# Replacing residues in a minibinder against tRNA-specific adenosine deaminase

The target is tRNA-specific adenosine deaminase from Alphaproteobacteria.

Target sequence: MFMVQALEQALQAFRSEEVPVGAVIVNRATRTVLTSAYNQVEKTANPIYHAEIIAINQACNLLGSKYLYGHDIYVTLEPCTMCATALAYARVDRIFFGAYDKKFGALENGVRLFYNTVIYHKPEIYGGIMELQSKKLLQKFFDNLRKKNKQIILS

Starting binder sequence: MSEAERIFRPVSRSLIRLAKVRLGSNDEEAVVNEVLEAFVENAPEPMTEEQKARGREIIKEVFREMQ

Co-folded model of the target and the binder:
């Protein structure tokens, strides 16, 4: 189950004190993981270095192609508008996501990009894949962050 | 070892790591229970009690191997 590998990437983010989002890009024909990545916003001081963006960059570099036809992405949290748009530009076949993101998600929440736009490549979308495992990890992360903020830390 | 078990064991290792982080604990019973619940929740068909019992034993075995 490829979402489990995306969750392992989310654990790497968690251990690095990043929002625990992980992603894997899978070759559909061979059923193998091509690339994996996790959220690195704080580590890189770069607000766009979400797991999906890093995974797309890695996959395109490995294939020598700007397009990811024949590939699926598994990501532990519903992509935001930026990442959803990037996935469309990369021409991925299918997006599988774990937890829904009511605040910043853009597939089944928010702008619902692939229902309400003129983007010509529209991946198939499957949400709720191991949703509770993704959600519980995110909840643990933000609980820890709230404890730190209550004690002393303001930034 | 069956083909299902061959797939089940690597996934169990990943879920054990996840459960330890979520729980903040290495307690075998708590970790094994959480991992088994993840399999039950995500099974394509409802797991029988026999499948749960066998799954639990495999998860325990993997947990102990990871020590």
């Amino acid at each position: 189950m490829f979402m489990v590998q995306a969750l392992e990437q989310a654990l790497q983010a968690f251990r690095s004190e990043e929002v625990p989002v992980g992603a894997v890009i899978v070759n559909r024909a061979t059923r193998t993981v091509l690339t994996s990545a996790y959220n690195q916003v704080e580590k890189t001081a770069n607000p766009i270095y979400h797991a999906e963006i890093i995974a797309i960059n890695q996959a395109c570099n490995l294939l020598g192609s700007k397009y990811l036809y024949g590939h699926d992405i598994y990501v532990t949290l519903e992509p935001c508008t930026m990442c959803a748009t990037a996935l469309a530009y990369a021409r991925v076949d299918r997006i599988f996501f774990g937890a829904y993101d009511k605040k910043f998600g853009a597939l089944e929440n928010g702008v619902r990009l692939f229902y309400n736009t003129v983007i010509y490549h529209k991946p198939e979308i499957y949400g709720g894949i191991m949703e509770l495992q993704s959600k519980k990890l995110l909840q643990k992360f933000f609980d820890n962050l709230r404890k730190k903020n209550k004690q002393i830390i303001l930034s | 070892m069956s083909e299902a078990e061959r797939i089940f064991r690597p996934v169990s290792r990943s879920l054990i790591r996840l459960a330890k982080v979520r729980l903040g604990s290495n307690d075998e019973e708590a970790v094994v229970n959480e991992v088994l619940e993840a399999f039950v929740e995500n099974a394509p068909e409802p797991m029988t009690e026999e499948q749960k019992a066998r799954g639990r034993e495999i998860i325990k075995e993997v947990f102990r191997e990871m020590q």

Every structure here is a computed model, and every effect on binding is predicted from such models rather than measured.

## Candidate 1: Glu41Tyr

Binder Glu41 lies in helix 2 and has no assignable contacts, because the starting design cannot be placed reliably on the target. Predicted affinity for the Glu41Tyr variant goes down. Its placement is also uncertain, so contacts offer no explanation. The starting design remains the running best.

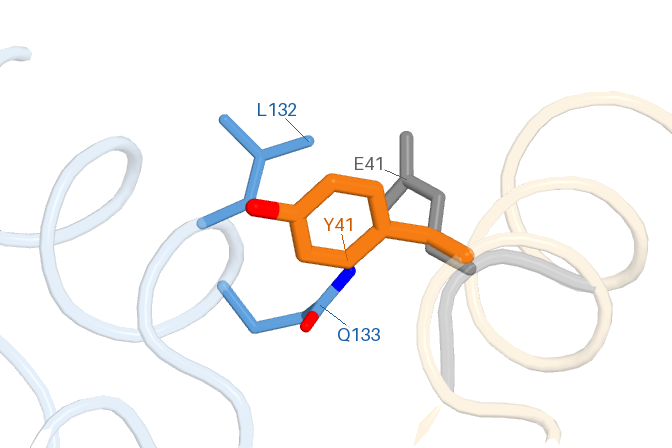
Glu41Tyr is shown with the old side chain in gray, the new one in orange, and target Leu132 and Gln133 in blue. Throughout, dashed lines are the polar contacts of just the one model drawn; the text follows the consensus of the predictions, so the two can differ.

## Candidate 2: Asn33Asp + Gly55Ala

Binder Asn33 in helix 2 and Gly55 in helix 3 likewise have no assignable contacts. Together, the replacements strengthen the predicted interaction, and this candidate becomes the running best.

The binder now adopts a defined position, although neither new residue consistently touches the target. The benefit may be indirect, since alanine favors a helix more than glycine does, but neither replacement can be credited alone.

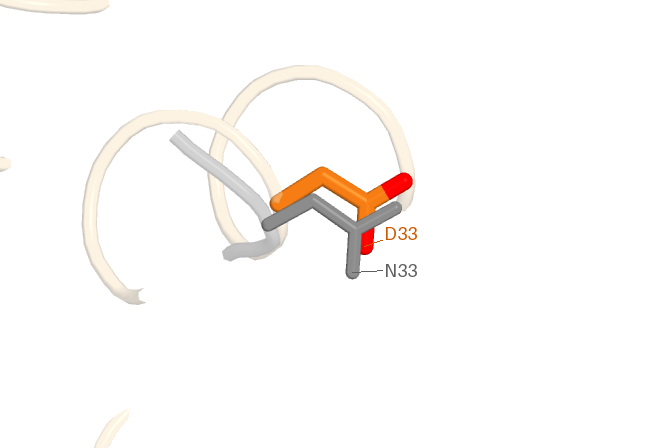
Asn33Asp is shown, with no target residue near enough to draw.

## Candidate 3: Ser14Tyr + Arg22Gln

In binder helix 1, Ser14 rests against target Glu8 and hydrogen-bonds to it, while Arg22 lies against target Lys136. The prediction for this pair is weaker binding than the running best. The variant has no reliable placement. Tyrosine may be too large for the serine's site, or glutamine may cover Lys136 less well.

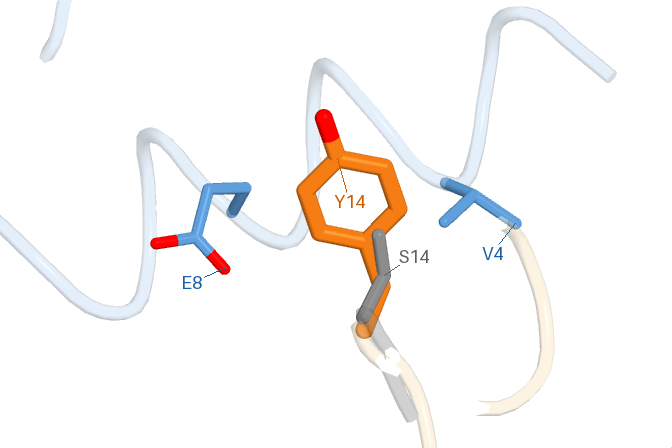
Ser14Tyr is shown with target Val4 and Glu8.

## Candidate 4: Asn42Glu

Asn42, in binder helix 2, contacts target Met130 and hydrogen-bonds to target Gln133. The binder bearing Asn42Glu is expected to stick far worse than the running best. It loses its defined position, perhaps because glutamate is longer, is charged, and lacks the amide's hydrogen-bond donor.

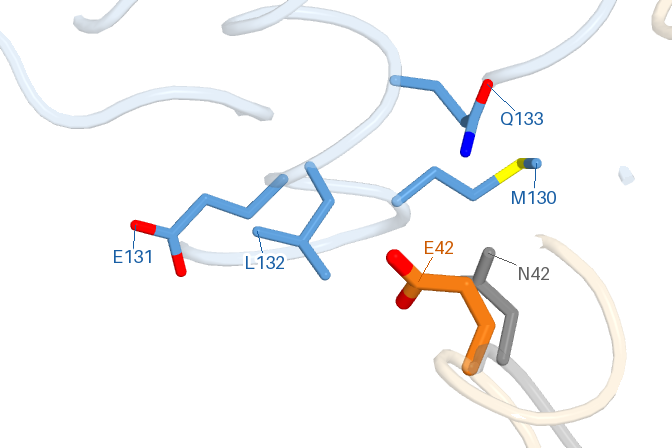
Asn42Glu is shown with target Met130, Glu131, Leu132 and Gln133.

## Candidate 5: Glu34Pro

Glu34, in binder helix 2, only grazes target Lys136. Predicted affinity for the Glu34Pro variant falls. No dependable complex emerges. Proline lacks the backbone hydrogen that a helix needs, so distortion of helix 2 is a likely cause.

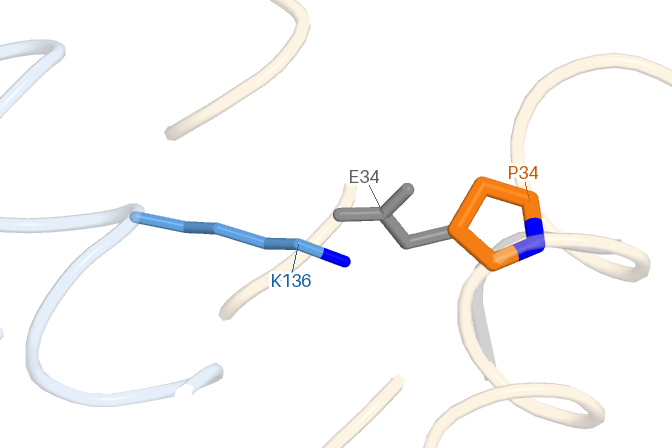
Glu34Pro is overlaid on the earlier design's pose beside target Lys136.

## Candidate 6: Leu15Ile + Arg17Met

In binder helix 1, Leu15 brushes target Met130 and Arg17 forms a salt bridge with target Glu8. This pair leaves the predicted strength of the interaction about the same, and it is not carried forward.

The binder is modelled in a different position, with its Ile15 against target Thr85 and Tyr89 and its Met17 against target Ile48. Trading a charge for a nonpolar side chain may favor this other surface. The tie therefore does not show that the salt bridge is dispensable at the original site.

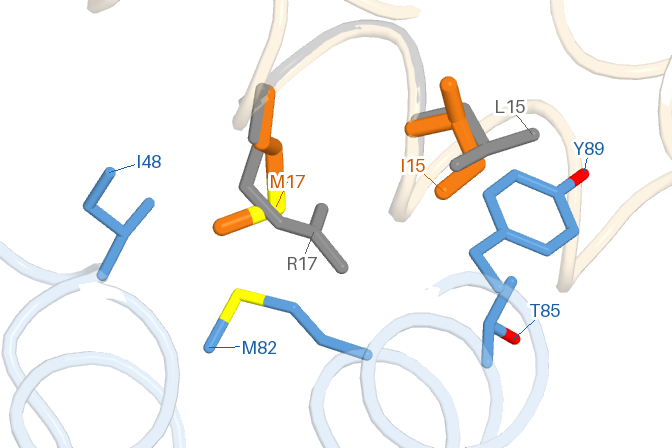
Leu15Ile + Arg17Met is shown with target Ile48, Met82, Thr85 and Tyr89, with the old binder overlaid on the new pose.

## Candidate 7: Val21Leu

Val21, in binder helix 1, nestles against target Leu11 and Phe14. For Val21Leu, computed binding is much weaker than for the running best. The placement becomes uncertain. Both residues are hydrophobic, which suggests that leucine's extra length or different branching fits this patch poorly.

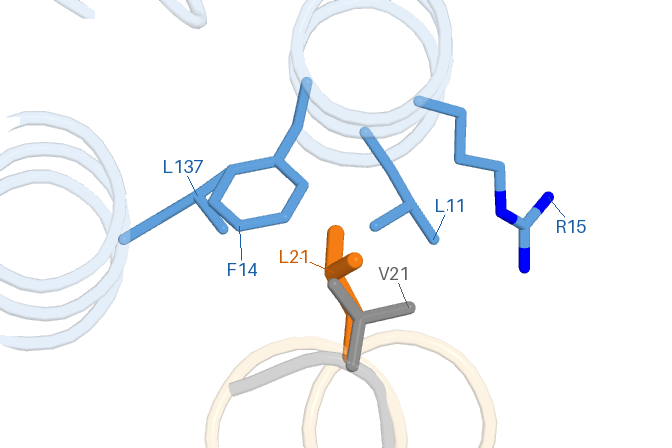
Val21Leu is overlaid on the earlier design's pose with target Leu11, Phe14, Arg15 and Leu137.

## Candidate 8: Ser14Lys + Leu18Ile

Binder Ser14 hydrogen-bonds to target Glu8, and Leu18, a turn along helix 1, contacts target Gln133 and Leu137. The binder bearing both replacements is predicted to hold far less well than the running best. No trustworthy arrangement is found. Lysine could complement Glu8 in charge but may be too long, and isoleucine's branch near the backbone may spoil the packing. Their effects cannot be separated.

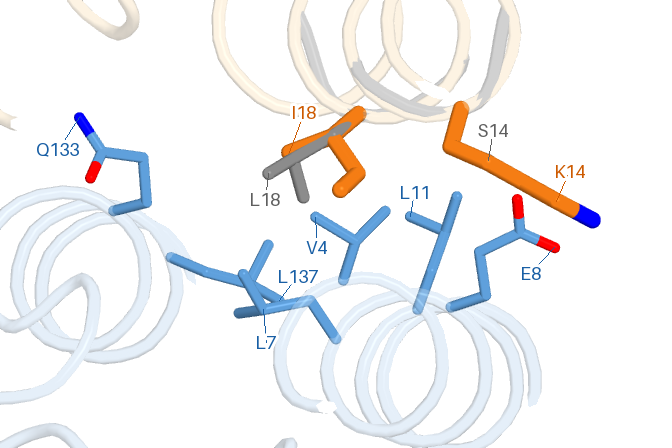
Ser14Lys + Leu18Ile is overlaid on the earlier design's pose with target Val4, Leu7, Glu8, Leu11, Gln133 and Leu137.

## Candidate 9: Val35Ala + Thr48Ser

Neither binder Val35, in helix 2, nor Thr48, in a loop, keeps a contact with the target. Predicted affinity for this variant drops sharply. The binder is no longer placed reliably, which the contacts do not explain. Trimming either side chain might weaken its own fold.

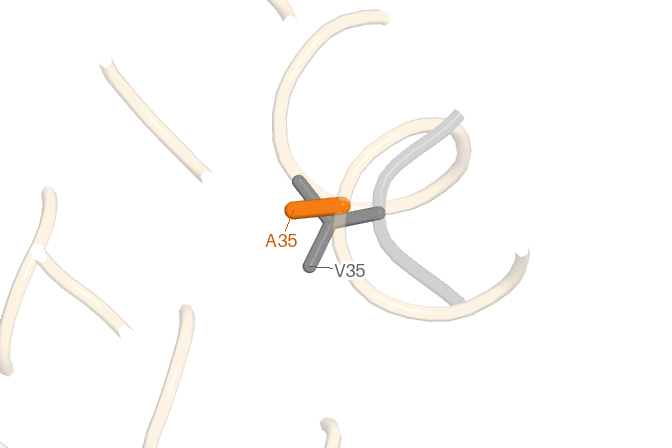
Val35Ala is shown, with no target residue close enough to appear.

## Candidate 10: Arg17His

Binder Arg17 reaches from helix 1 to make the salt bridge with target Glu8. Arg17His greatly weakens the modelled interaction. The complex becomes ill defined. Histidine is shorter and mostly uncharged at neutral pH, so it probably cannot maintain the bridge that helps hold the binder at this site.

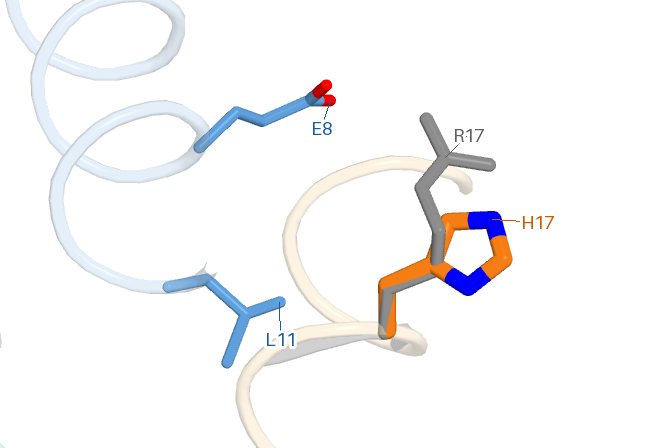
Arg17His is overlaid on the earlier design's pose with target Glu8 and Leu11.

## Candidate 11: Ser14Ala + Arg17Lys

Ser14 and Arg17 of binder helix 1 both engage target Glu8. Binding for this pair is predicted to weaken relative to the running best. New contacts cannot be assigned. Alanine removes the hydroxyl, while lysine keeps the charge but changes its reach and hydrogen-bond geometry. Either could matter, and a positive charge alone appears insufficient.

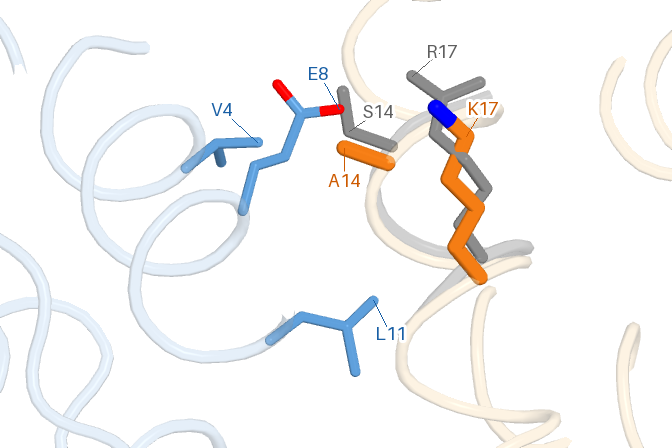
Ser14Ala + Arg17Lys is shown with target Val4, Glu8 and Leu11.

## Candidate 12: Val11Ser + Ala38Met

Binder Val11, in helix 1, touches target Met1, and binder Ala38, in helix 2, sits against target Gln133. The binder bearing this pair is expected to stick much more weakly than the running best. It has no settled position. Serine may forfeit a nonpolar contact, methionine may crowd a space suited to alanine, or both.

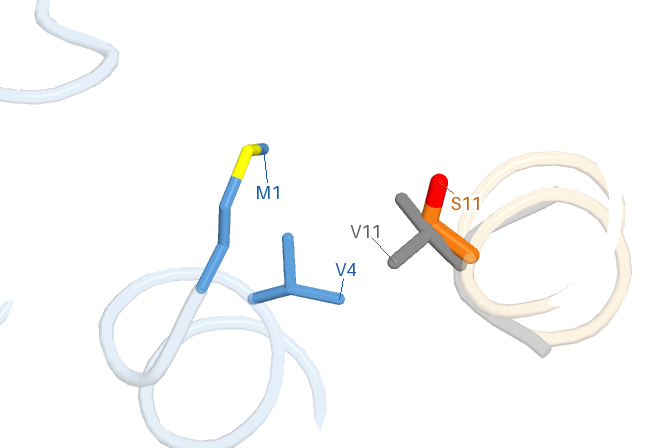
Val11Ser is overlaid on the earlier design's pose with target Met1 and Val4.

## Candidate 13: Leu15Trp

Leu15, in binder helix 1, makes only a glancing contact with target Met130. Predicted affinity for the Leu15Trp variant falls steeply. The placement is unreliable. A light contact need not mean spare room, and the large indole ring may disturb the interface or the binder's own helices.

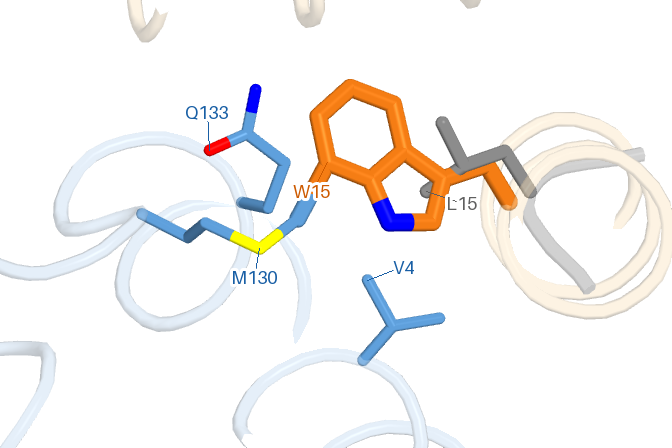
Leu15Trp is shown with target Val4, Met130 and Gln133.

## Candidate 14: Arg22Tyr

Arg22, in binder helix 1, lies against target Lys136. Arg22Tyr greatly strengthens the predicted interaction, and this candidate becomes the running best.

Tyr22 contacts both Lys136 and Leu137 of the target. Elsewhere, binder Leu18 gains contact with target Leu7, and binder Glu34 forms a salt bridge with Lys136. The aromatic ring plausibly covers the leucine and the lysine's hydrocarbon stem, while removal of a neighboring positive charge may help that lysine pair with Glu34.

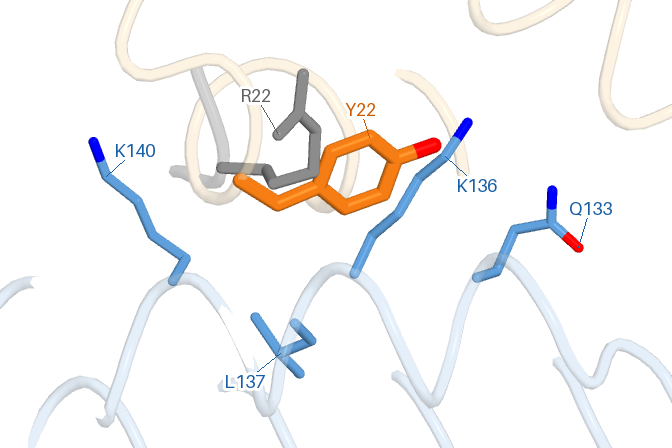
Arg22Tyr is shown with target Gln133, Lys136, Leu137 and Lys140.

## Candidate 15: Asp27Ser

Asp27 occupies a binder loop and has no lasting contact with the target. The prediction for Asp27Ser is essentially unchanged binding, so the running best stands. Serine also makes no consistent contact, which probably explains the tolerance.

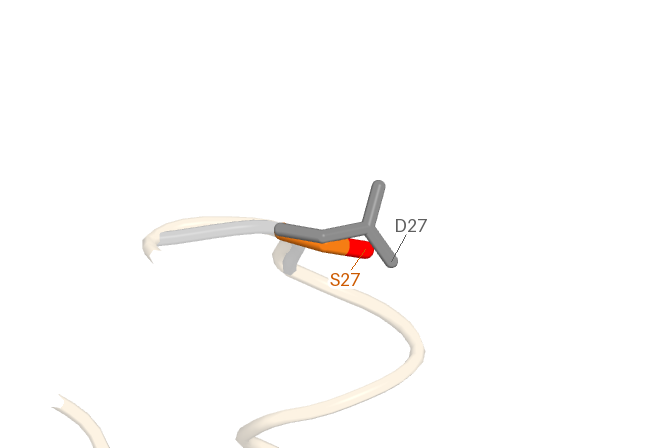
Asp27Ser is shown, with no target residue within drawing range.

## Candidate 16: Glu34His + Glu41Phe

In binder helix 2, Glu34 forms the salt bridge with target Lys136, and Glu41 hydrogen-bonds to target Gln133. The binder bearing this pair is predicted to stick far worse than the running best. Its position becomes uncertain. Histidine lacks the negative charge and phenylalanine lacks a hydrogen-bonding group, so either loss may contribute.

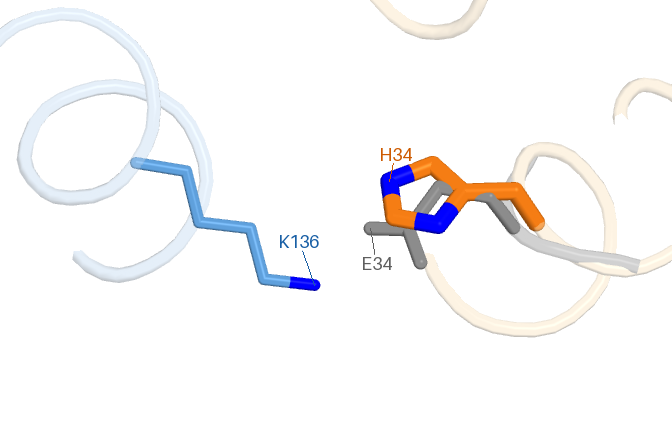
Glu34His is shown with target Lys136.

## Candidate 17: Glu50Ala

Glu50, in binder helix 3, does not consistently touch the target. Predicted affinity for the Glu50Ala variant stays about the same, and the replacement is not kept. Alanine gains no lasting contact, as expected of a position outside the interface.

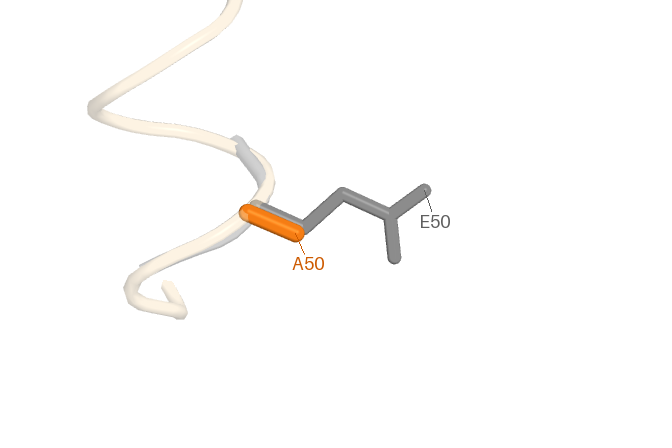
Glu50Ala is shown, with no target residue near enough to include.

## What the predictions favor for this target

The best design overall is candidate 14, which carries Arg22Tyr + Asn33Asp + Gly55Ala. Its interface is modelled with confidence, and its predicted binding is far better than that of the starting design.

Final binder sequence: MSEAERIFRPVSRSLIRLAKVYLGSNDEEAVVDEVLEAFVENAPEPMTEEQKARAREIIKEVFREMQ

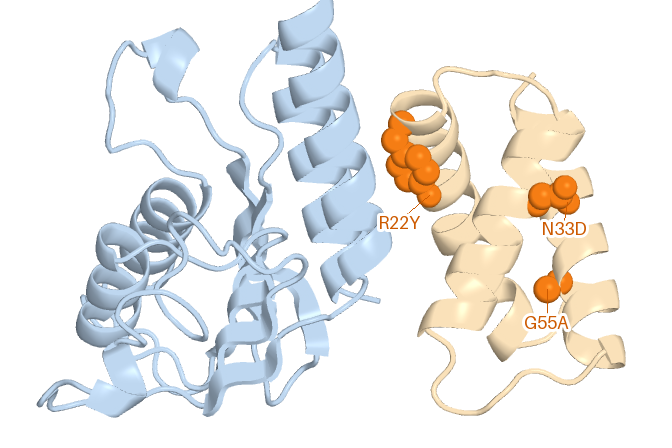
The final complex is shown with the target in pale blue, the binder in pale orange, and side chains that differ from the start as orange spheres.

The predictions favor a closely fitted hydrophobic center on binder helix 1. Leu18 meets target Leu7, Leu11, Gln133 and Leu137, and the compact Val21 meets target Leu11 and Phe14. At binder position 22, an aromatic tyrosine against target Lys136 and Leu137 is much preferred to arginine.

Matched polar groups surround this center. The binder's small Ser14 hydroxyl and long, positive Arg17 engage target Glu8. On binder helix 2, the negative Glu34 pairs with target Lys136, the small Ala38 sits against target Gln133, and Glu41 and Asn42 hydrogen-bond to that same glutamine. Support for binder positions 14, 18 and 38 is less direct, because they are replaced only in combinations.

In the binder, the predictions disfavor added bulk at positions 15 and 21, histidine at 17, proline at 34 and glutamate at 42. Residues without target contacts also deserve care: the models favor keeping Asp33 with Ala55 and Val35 with Thr48, while tolerating serine at 27 or alanine at 50.